# Fitting an antibody Fv to a DUF3168 protein

A serine near the end of a helix marks the spot where the heavy and light chains of an antibody Fv meet on their target, a DUF3168 domain-containing protein from Anaerotignum. Around it lies a surface of helices, strands and loops that mixes hydrophobic side chains with charged ones.

Target sequence: MLQNDLYQLLAKTGLDVYFYQTEEPVSPPYVVYLRDGTASWGSDDRNFIRKDSYIVEFYSVKQDAENQGKIETLLDSAGINYTTVESYLQDEGLYMVAFYFDIVRKV

Starting Fv: VH: EVQLVESGAEVKKPGSSVKVSCKASGDTFSDNVYSWVRQAPGQGLEWMGGIVVILGYTNYAQKFQGRVTITADESTSTAYMELSSLRSEDTAVYYCARYEFFLTGSGGLTIAMGVWGQGTTVTVSS VL: QSALTQPASVSGSLGQSVTISCTGSSSDVGSFIPLSWYQQHPGKAPNLMIYDTNRASGVSNRFSGSKSGNTASLTISGLQAEDEADYYCSSLAKGKGWVFGGGTKLTVL

In silico complex, binder last:
Amino acid sequence: MLQNDLYQLLAKTGLDVYFYQTEEPVSPPYVVYLRDGTASWGSDDRNFIRKDSYIVEFYSVKQDAENQGKIETLLDSAGINYTTVESYLQDEGLYMVAFYFDIVRKV
Amino acid sequence: EVQLVESGAEVKKPGSSVKVSCKASGDTFSDNVYSWVRQAPGQGLEWMGGIVVILGYTNYAQKFQGRVTITADESTSTAYMELSSLRSEDTAVYYCARYEFFLTGSGGLTIAMGVWGQGTTVTVSS
Amino acid sequence: QSALTQPASVSGSLGQSVTISCTGSSSDVGSFIPLSWYQQHPGKAPNLMIYDTNRASGVSNRFSGSKSGNTASLTISGLQAEDEADYYCSSLAKGKGWVFGGGTKLTVL
């Protein structure tokens, strides 16, 4: 579990941030993040490449471009390229914007 | 209070490399984003690139892509910038800076380079 | 780097006001693009003065920032001798990272 890897960075948005899932109850708007997968490969003992795939989920009662924009600004400032998927979660009564990005680094 | 202290001045020959350090004190180093900005004599400021420390993720200005490497050492709270294949036009003062994140009055987020090192003079002469 | 256009120099007399402009494209300057102003005295590191339209902590209220269209402005009122410095705007341009204007030398007469 890499809860601390991204938590403090996301907290700079001023939004409530949770790793993996929320404890109940949580009032929107809020952010949930997780690492969706990790891939590693290398050509020798000292040149491993690691790719970590992240999902950052933004939850709100209404469409909330202002708070969504905070996350976008944060990721843009870091030069992180991301894609988004937007959903309305009927059972929860919430909008969700999921940000997907990969971090590739030499270990 | 956060302070960024850079390594000392360097004199280099063309074709060599230089590695400048930036030690953060009074800071939660791993939680922050650091960047490098240079200034040639009598010239303006020029952003080179930055690093998201906790992710180990770097982003470089197109002009420096392929010649610059920015790294961070969390154990010493120190960021590094290495510039290779030096030329005389690389003579400059090299600053490290830390991003500051600001919540605006309208509930938005904005960003600026809020904390600066004192600068490292690199002279490239034949 | 994309051009953020600043005047090369401006001048004003003690007690007067001056305005320094910073103009770019909509991807370099706009209401949603972070933009900041820095003051640099000779031999010193830059110092953050304005982020978007807000003063940085400890900065005199004589300094103010504004944005309209693709132009940001730094206004310094009640000019004092210590305001003589170089001033830079910088923005987090879409797809480019940070870009700086060419800088403006302020002379206090």

All structures and effects on binding here are computed, not measured, and reflect how a prediction model judges each interface. Numbering runs sequentially along each chain, and binder residues are labelled heavy or light. Each mutant is built on the current lead and compared with it.

## 1. Heavy position 56

With aspartate in place of heavy Gly56, predicted binding is stronger. The glycine, in CDR-H2, only grazes target Arg105, whereas aspartate rests against it. Elsewhere, heavy Tyr99 loses its hydrogen bond to the backbone of target Ser77. Added contact and a negative charge near the arginine plausibly explain the gain, although no salt bridge appears. This mutant becomes the current lead.

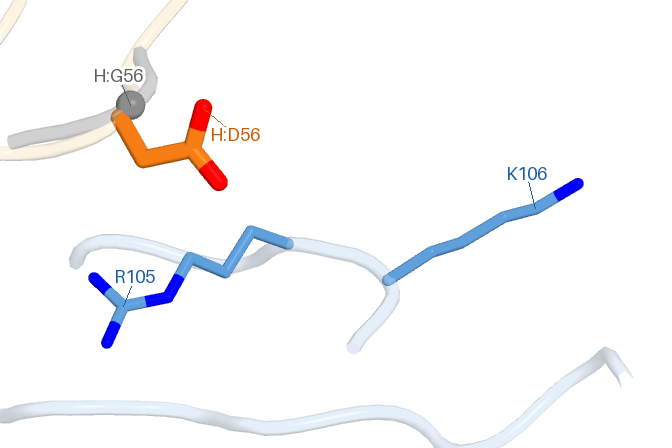
Aspartate in place of heavy Gly56 beside target Arg105 and Lys106, with the old residue gray, the new one orange and the target blue. Each close-up shows one of several predicted models, with close polar atoms joined by dashes; some don't hold up in repeat predictions, and the text doesn't count them.

## 2. Heavy position 52

Isoleucine in place of heavy Val52 is expected to reduce affinity. In CDR-H2, valine lies against target Ala78. Isoleucine keeps that contact and reaches target Ile80, while heavy Tyr99 regains its hydrogen bond to the target. These contacts do not explain the setback, and valine stays.

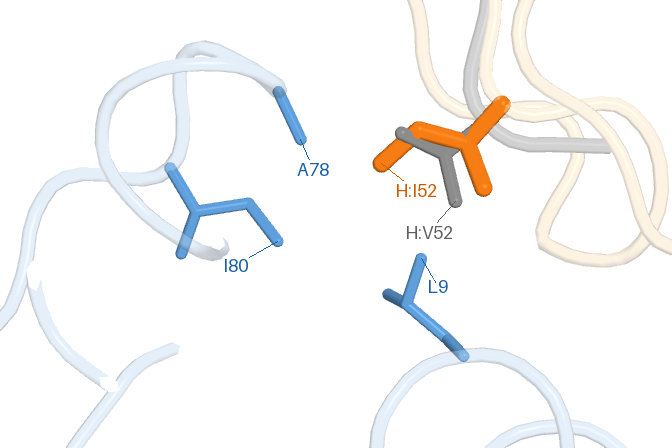
Isoleucine in place of heavy Val52, with target Leu9, Ala78 and Ile80.

## 3. Heavy position 54

The mutant with tyrosine in place of heavy Ile54 underperforms in silico. This CDR-H2 isoleucine leans on target Asp5. Tyrosine forms a backbone-to-backbone hydrogen bond with that residue and meets target Gln8 and Leu9, while heavy Asp31 trades packing against target Gln8 for a hydrogen bond. Accommodating the large ring may carry a cost, but the contacts show no clear cause. The lead is unchanged.

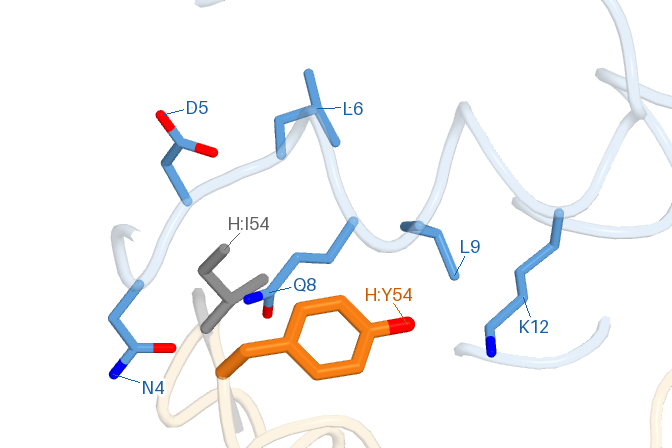
Tyrosine in place of heavy Ile54, with target residues including Asp5, Gln8 and Leu9.

## 4. Heavy positions 32 and 57

Methionine in place of heavy Asn32, together with valine in place of heavy Tyr57, is predicted to be severely damaging. In CDR-H1, asparagine hydrogen-bonds to target Lys12, which methionine scarcely reaches. In CDR-H2, tyrosine covers target Gly79, Ile80 and Ile103 and hydrogen-bonds to the glycine's backbone, whereas valine retains only the contact with Ile103. Either mutation could be responsible, and both are dropped.

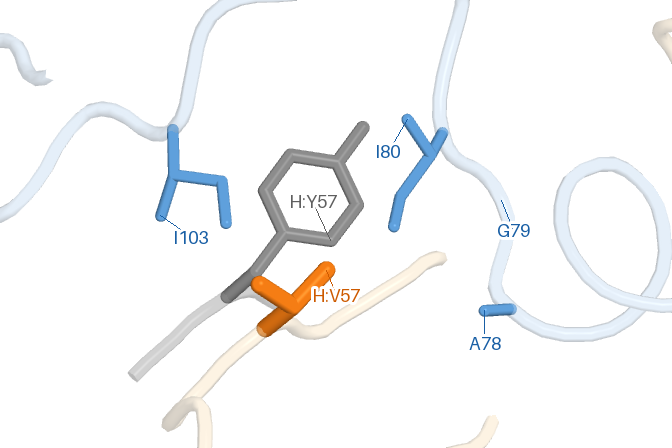
Valine in place of heavy Tyr57, with target Ala78, Gly79, Ile80 and Ile103.

## 5. Heavy position 109 and light position 92

Combining isoleucine in place of heavy Leu109 with histidine in place of light Leu92 makes predicted binding weaker. The CDR-H3 leucine sits against target Lys70 and Leu74; isoleucine, which branches closer to the backbone, meets Lys70 and Thr73. The CDR-L3 leucine touches target Asp76 and Ser77; histidine keeps the serine contact and hydrogen-bonds to the aspartate's backbone. A poorer fit at either position might outweigh the new bond. Both leucines stay.

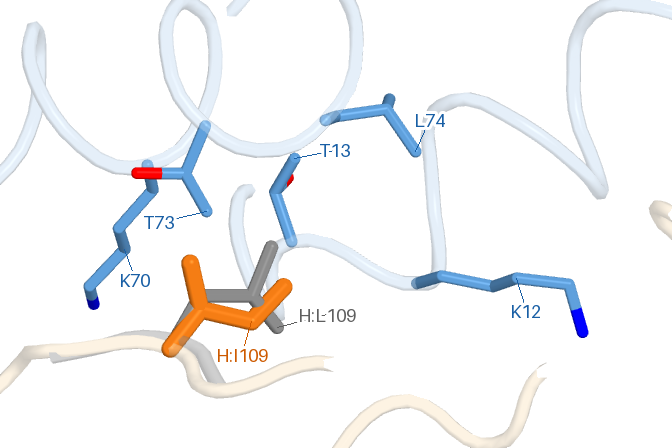
Isoleucine in place of heavy Leu109, with target residues including Lys70, Thr73 and Leu74.

## 6. Heavy position 101

Asparagine in place of heavy Phe101 is expected to reduce affinity sharply. In the current lead, this CDR-H3 ring lies against target Lys12 and Leu74. Lysine has a long hydrocarbon stem beneath its charge, so both neighbours can offer a ring nonpolar surface. The mutant cannot be placed reliably on the target, perhaps because a small amide cannot supply that packing, and it is discarded.

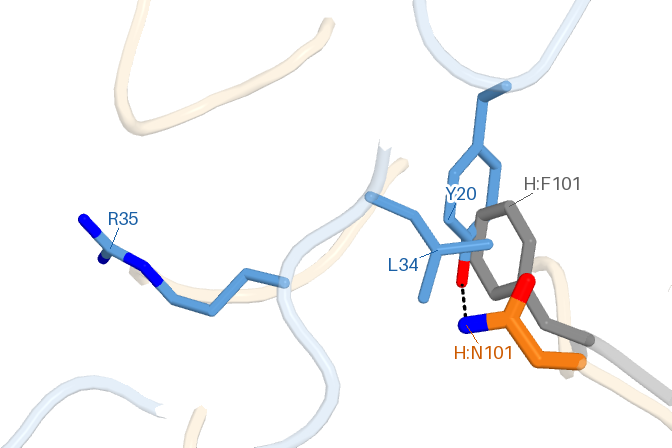
Asparagine in place of heavy Phe101, with the lead overlaid on the mutant's pose and target Tyr20, Leu34 and Arg35 drawn.

## 7. Heavy positions 101 and 111

With aspartate in place of heavy Phe101 and leucine in place of heavy Ile111, the Fv is expected to be a far weaker binder. In the lead's CDR-H3, the ring meets target Lys12 and Leu74, and the isoleucine meets target Thr73. The mutant's position is too uncertain for contacts to be read. Losing the ring is a likely cause, even with a lysine nearby to attract aspartate, but the leucine's share is unknown. Neither mutation is kept.

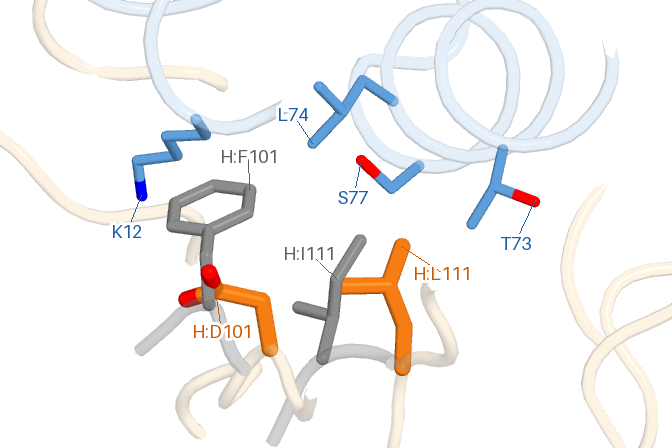
Aspartate in place of heavy Phe101 and leucine in place of heavy Ile111, with target Lys12, Thr73, Leu74 and Ser77.

## 8. Heavy position 101

Glutamine in place of heavy Phe101 underperforms badly in silico. The ring's contacts with target Lys12 and Leu74 give way to a complex with no dependable arrangement. Glutamine is longer than asparagine, yet the extra reach brings no rescue, which suggests a need for hydrophobic or aromatic bulk. Phenylalanine stays.

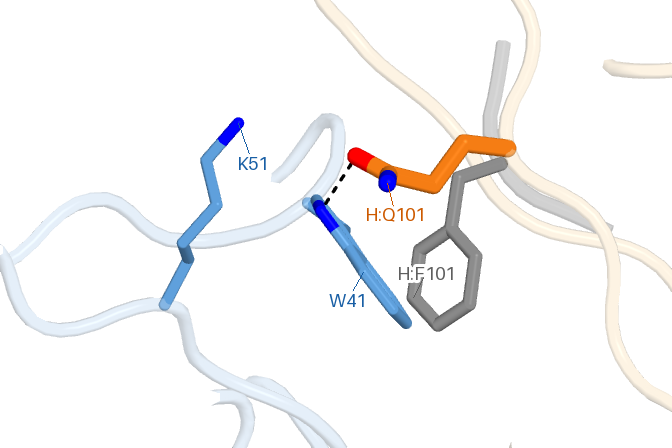
Glutamine in place of heavy Phe101, with the lead overlaid on the mutant's pose and target Trp41 and Lys51 drawn.

## 9. Heavy position 109

Predicted binding is much weaker with glutamine in place of heavy Leu109. Leucine nestles against target Lys70 and Leu74, whereas the mutant finds no convincing way to dock. The two side chains are of broadly similar size, so polarity is the likelier problem. The lead keeps its leucine.

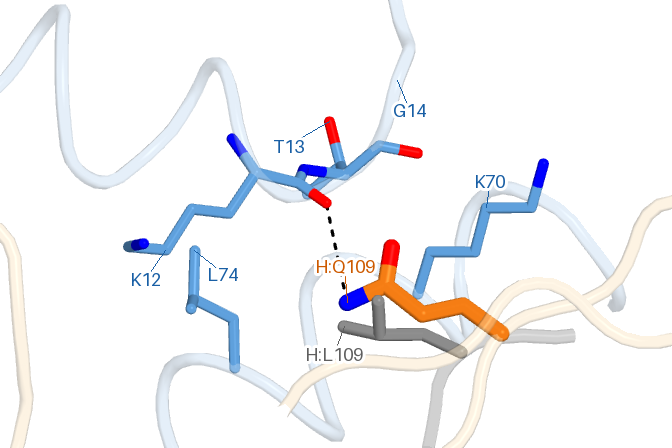
Glutamine in place of heavy Leu109, with target residues including Thr13, Lys70 and Leu74.

## 10. Light position 92

Glutamine in place of light Leu92 is predicted to be highly damaging. Leucine covers target Asp76 and Ser77, and the mutant's model is too doubtful to show what replaces those contacts. Polar target residues do not always call for a polar partner: burying an amide without good hydrogen bonds is costly, which may be the difficulty here. The mutation is set aside.

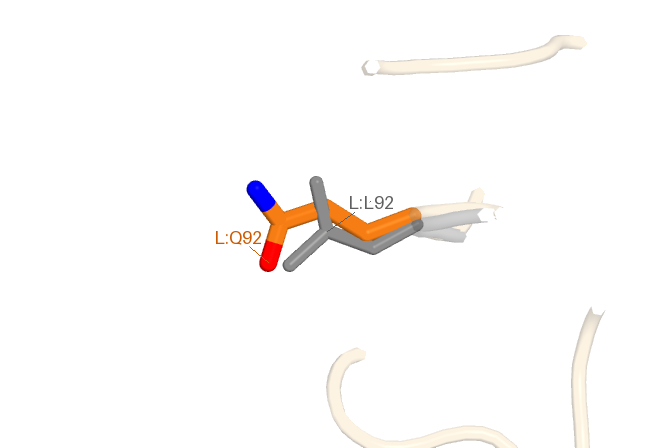
Glutamine in place of light Leu92, with the lead overlaid on the mutant's pose and no target residue drawn.

## 11. Heavy positions 106 and 109

Arginine in place of heavy Ser106, paired with serine in place of heavy Leu109, is expected to reduce affinity greatly. In the lead's CDR-H3, the serine just brushes target Glu66, while the leucine contacts target Lys70 and Leu74. No trustworthy complex emerges for the mutant. Loss of the leucine's nonpolar surface would agree with mutant 9, though the arginine may also contribute. The lead stands.

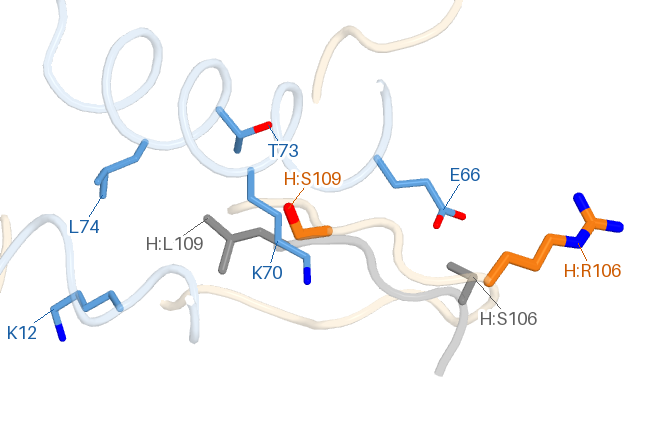
Arginine in place of heavy Ser106 and serine in place of heavy Leu109, with target residues including Glu66, Lys70 and Leu74.

## 12. Heavy positions 99 and 101

An Fv with leucine in place of heavy Tyr99 and asparagine in place of heavy Phe101 is expected to be a much weaker binder. The CDR-H3 tyrosine rests on target Ser77 and the phenylalanine on target Lys12 and Leu74; without them, the binding mode is unresolved. The asparagine alone does comparable harm in mutant 6, so this result says little about the leucine. The pair is not adopted.

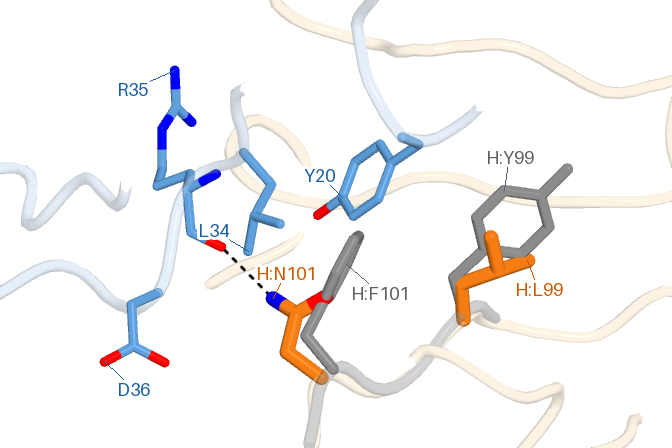
Leucine in place of heavy Tyr99 and asparagine in place of heavy Phe101, with the lead overlaid on the mutant's pose and target Tyr20, Leu34, Arg35 and Asp36 drawn.

## 13. Heavy position 56

Glutamate in place of heavy Asp56 is predicted to be tolerated, with essentially no change in binding. Both acids lie against target Arg105, and the longer glutamate also forms a salt bridge with it. Surface salt bridges often yield little once the costs of shedding water and ordering a flexible side chain are paid, which may apply here. Aspartate remains in the lead.

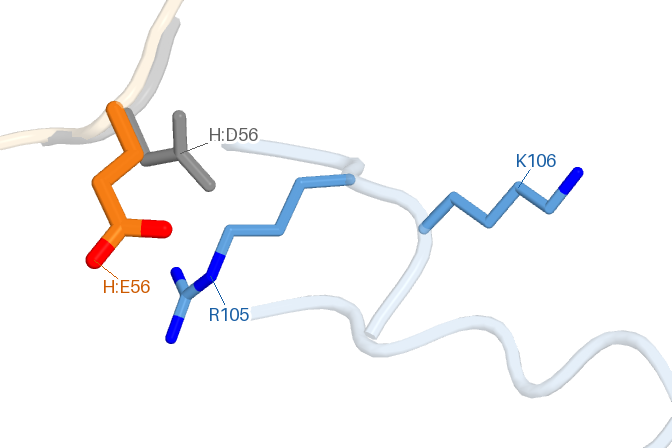
Glutamate in place of heavy Asp56, with target Arg105 and Lys106.

## 14. Heavy position 33

Leucine in place of heavy Val33 is expected to enhance affinity. This CDR-H1 valine makes only glancing contact with target Leu9, whereas leucine settles against target Ala78. Meanwhile, heavy Leu109 exchanges its contact with target Leu74 for one with Thr13. The longer side chain in CDR-H1 probably fills nonpolar space that valine leaves open. This mutant becomes the current lead.

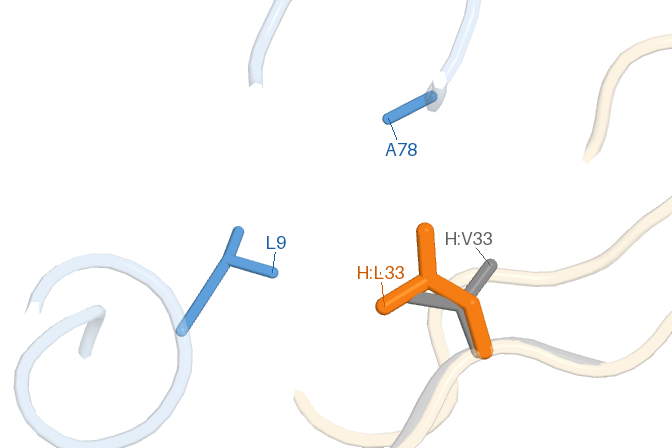
Leucine in place of heavy Val33, with target Leu9 and Ala78.

## 15. Light position 98

With phenylalanine in place of light Trp98, predicted binding is weaker. In the current lead, this CDR-L3 tryptophan touches target Ser77 and hydrogen-bonds to its backbone. Phenylalanine, smaller and lacking a ring NH, makes no lasting contact, and heavy Ile111 also loses touch with that serine. New packing by heavy Leu55, Phe101 and Leu109 apparently fails to compensate, so tryptophan stays.

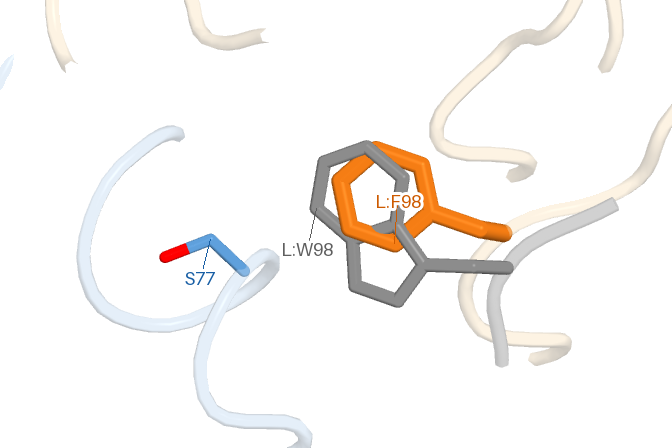
Phenylalanine in place of light Trp98, with target Ser77.

## 16. Heavy positions 99 and 111

The mutant with leucine in place of heavy Tyr99 and valine in place of heavy Ile111 outperforms the current lead in silico. The tyrosine has no consistent target contact in that lead, and leucine only skims target Ser77. Valine preserves the isoleucine's contact with the same serine.

Elsewhere, heavy Phe101 gains contact with target Ser77, and heavy Leu109 with target Thr73. The salt bridge from light Lys94 to target Asp76 disappears, as do the hydrogen bonds linking the heavy Leu55 backbone to target Arg105 and light Trp98 to the target Ser77 backbone. Smaller side chains may let CDR-H3 sit more snugly, though neither mutation can be credited alone. Both are carried forward.

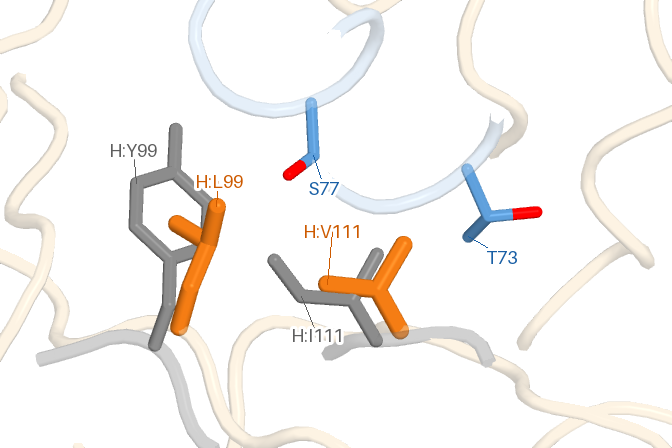
Leucine in place of heavy Tyr99 and valine in place of heavy Ile111, with target Thr73 and Ser77.

## The resulting design

Mutant 16 is the best design overall, carrying heavy Leu33, Asp56, Leu99 and Val111 with an unchanged light chain. Its predicted binding is far stronger than that of the starting Fv, and its interface is modelled with confidence.

Final Fv: VH: EVQLVESGAEVKKPGSSVKVSCKASGDTFSDNLYSWVRQAPGQGLEWMGGIVVILDYTNYAQKFQGRVTITADESTSTAYMELSSLRSEDTAVYYCARLEFFLTGSGGLTVAMGVWGQGTTVTVSS VL: QSALTQPASVSGSLGQSVTISCTGSSSDVGSFIPLSWYQQHPGKAPNLMIYDTNRASGVSNRFSGSKSGNTASLTISGLQAEDEADYYCSSLAKGKGWVFGGGTKLTVL

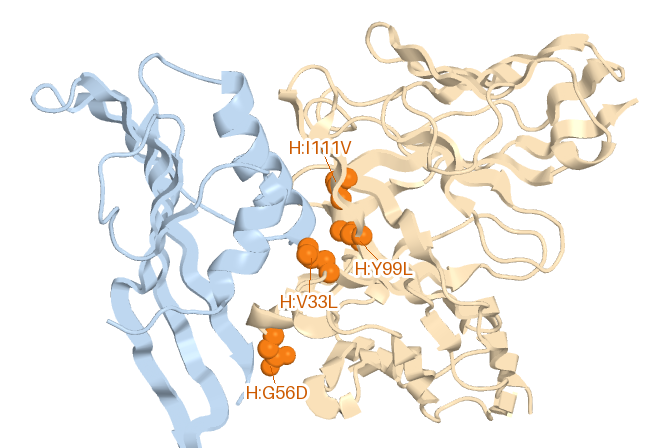
The whole final complex, with the target pale blue, the binder pale orange and side chains that differ from the start as orange spheres.

## What this target wants from a binder

The predictions favor hydrophobic side chains against the target's helices: heavy Phe101 on target Lys12, Leu74 and Ser77; heavy Leu109 on target Thr13, Lys70 and Thr73; heavy Leu33 on target Ala78; and light Leu92 on target Asp76 and Ser77. Near that serine, they prefer the smaller heavy Leu99 and Val111 as a pair, and tryptophan over phenylalanine at light position 98, even though its hydrogen bond appears dispensable.

They also favor either acid at heavy position 56, facing target Arg105. Heavy Asn32, bonded to target Lys12, and heavy Tyr57, spread over target Gly79, Ile80 and Ile103, appear worth keeping, although they are tested only together.

The models argue most strongly against polar replacements at heavy positions 101 and 109 and light position 92, and less strongly against added bulk at heavy positions 52 and 54. On this surface, they reward well-fitted nonpolar packing more reliably than an extra hydrogen bond or salt bridge.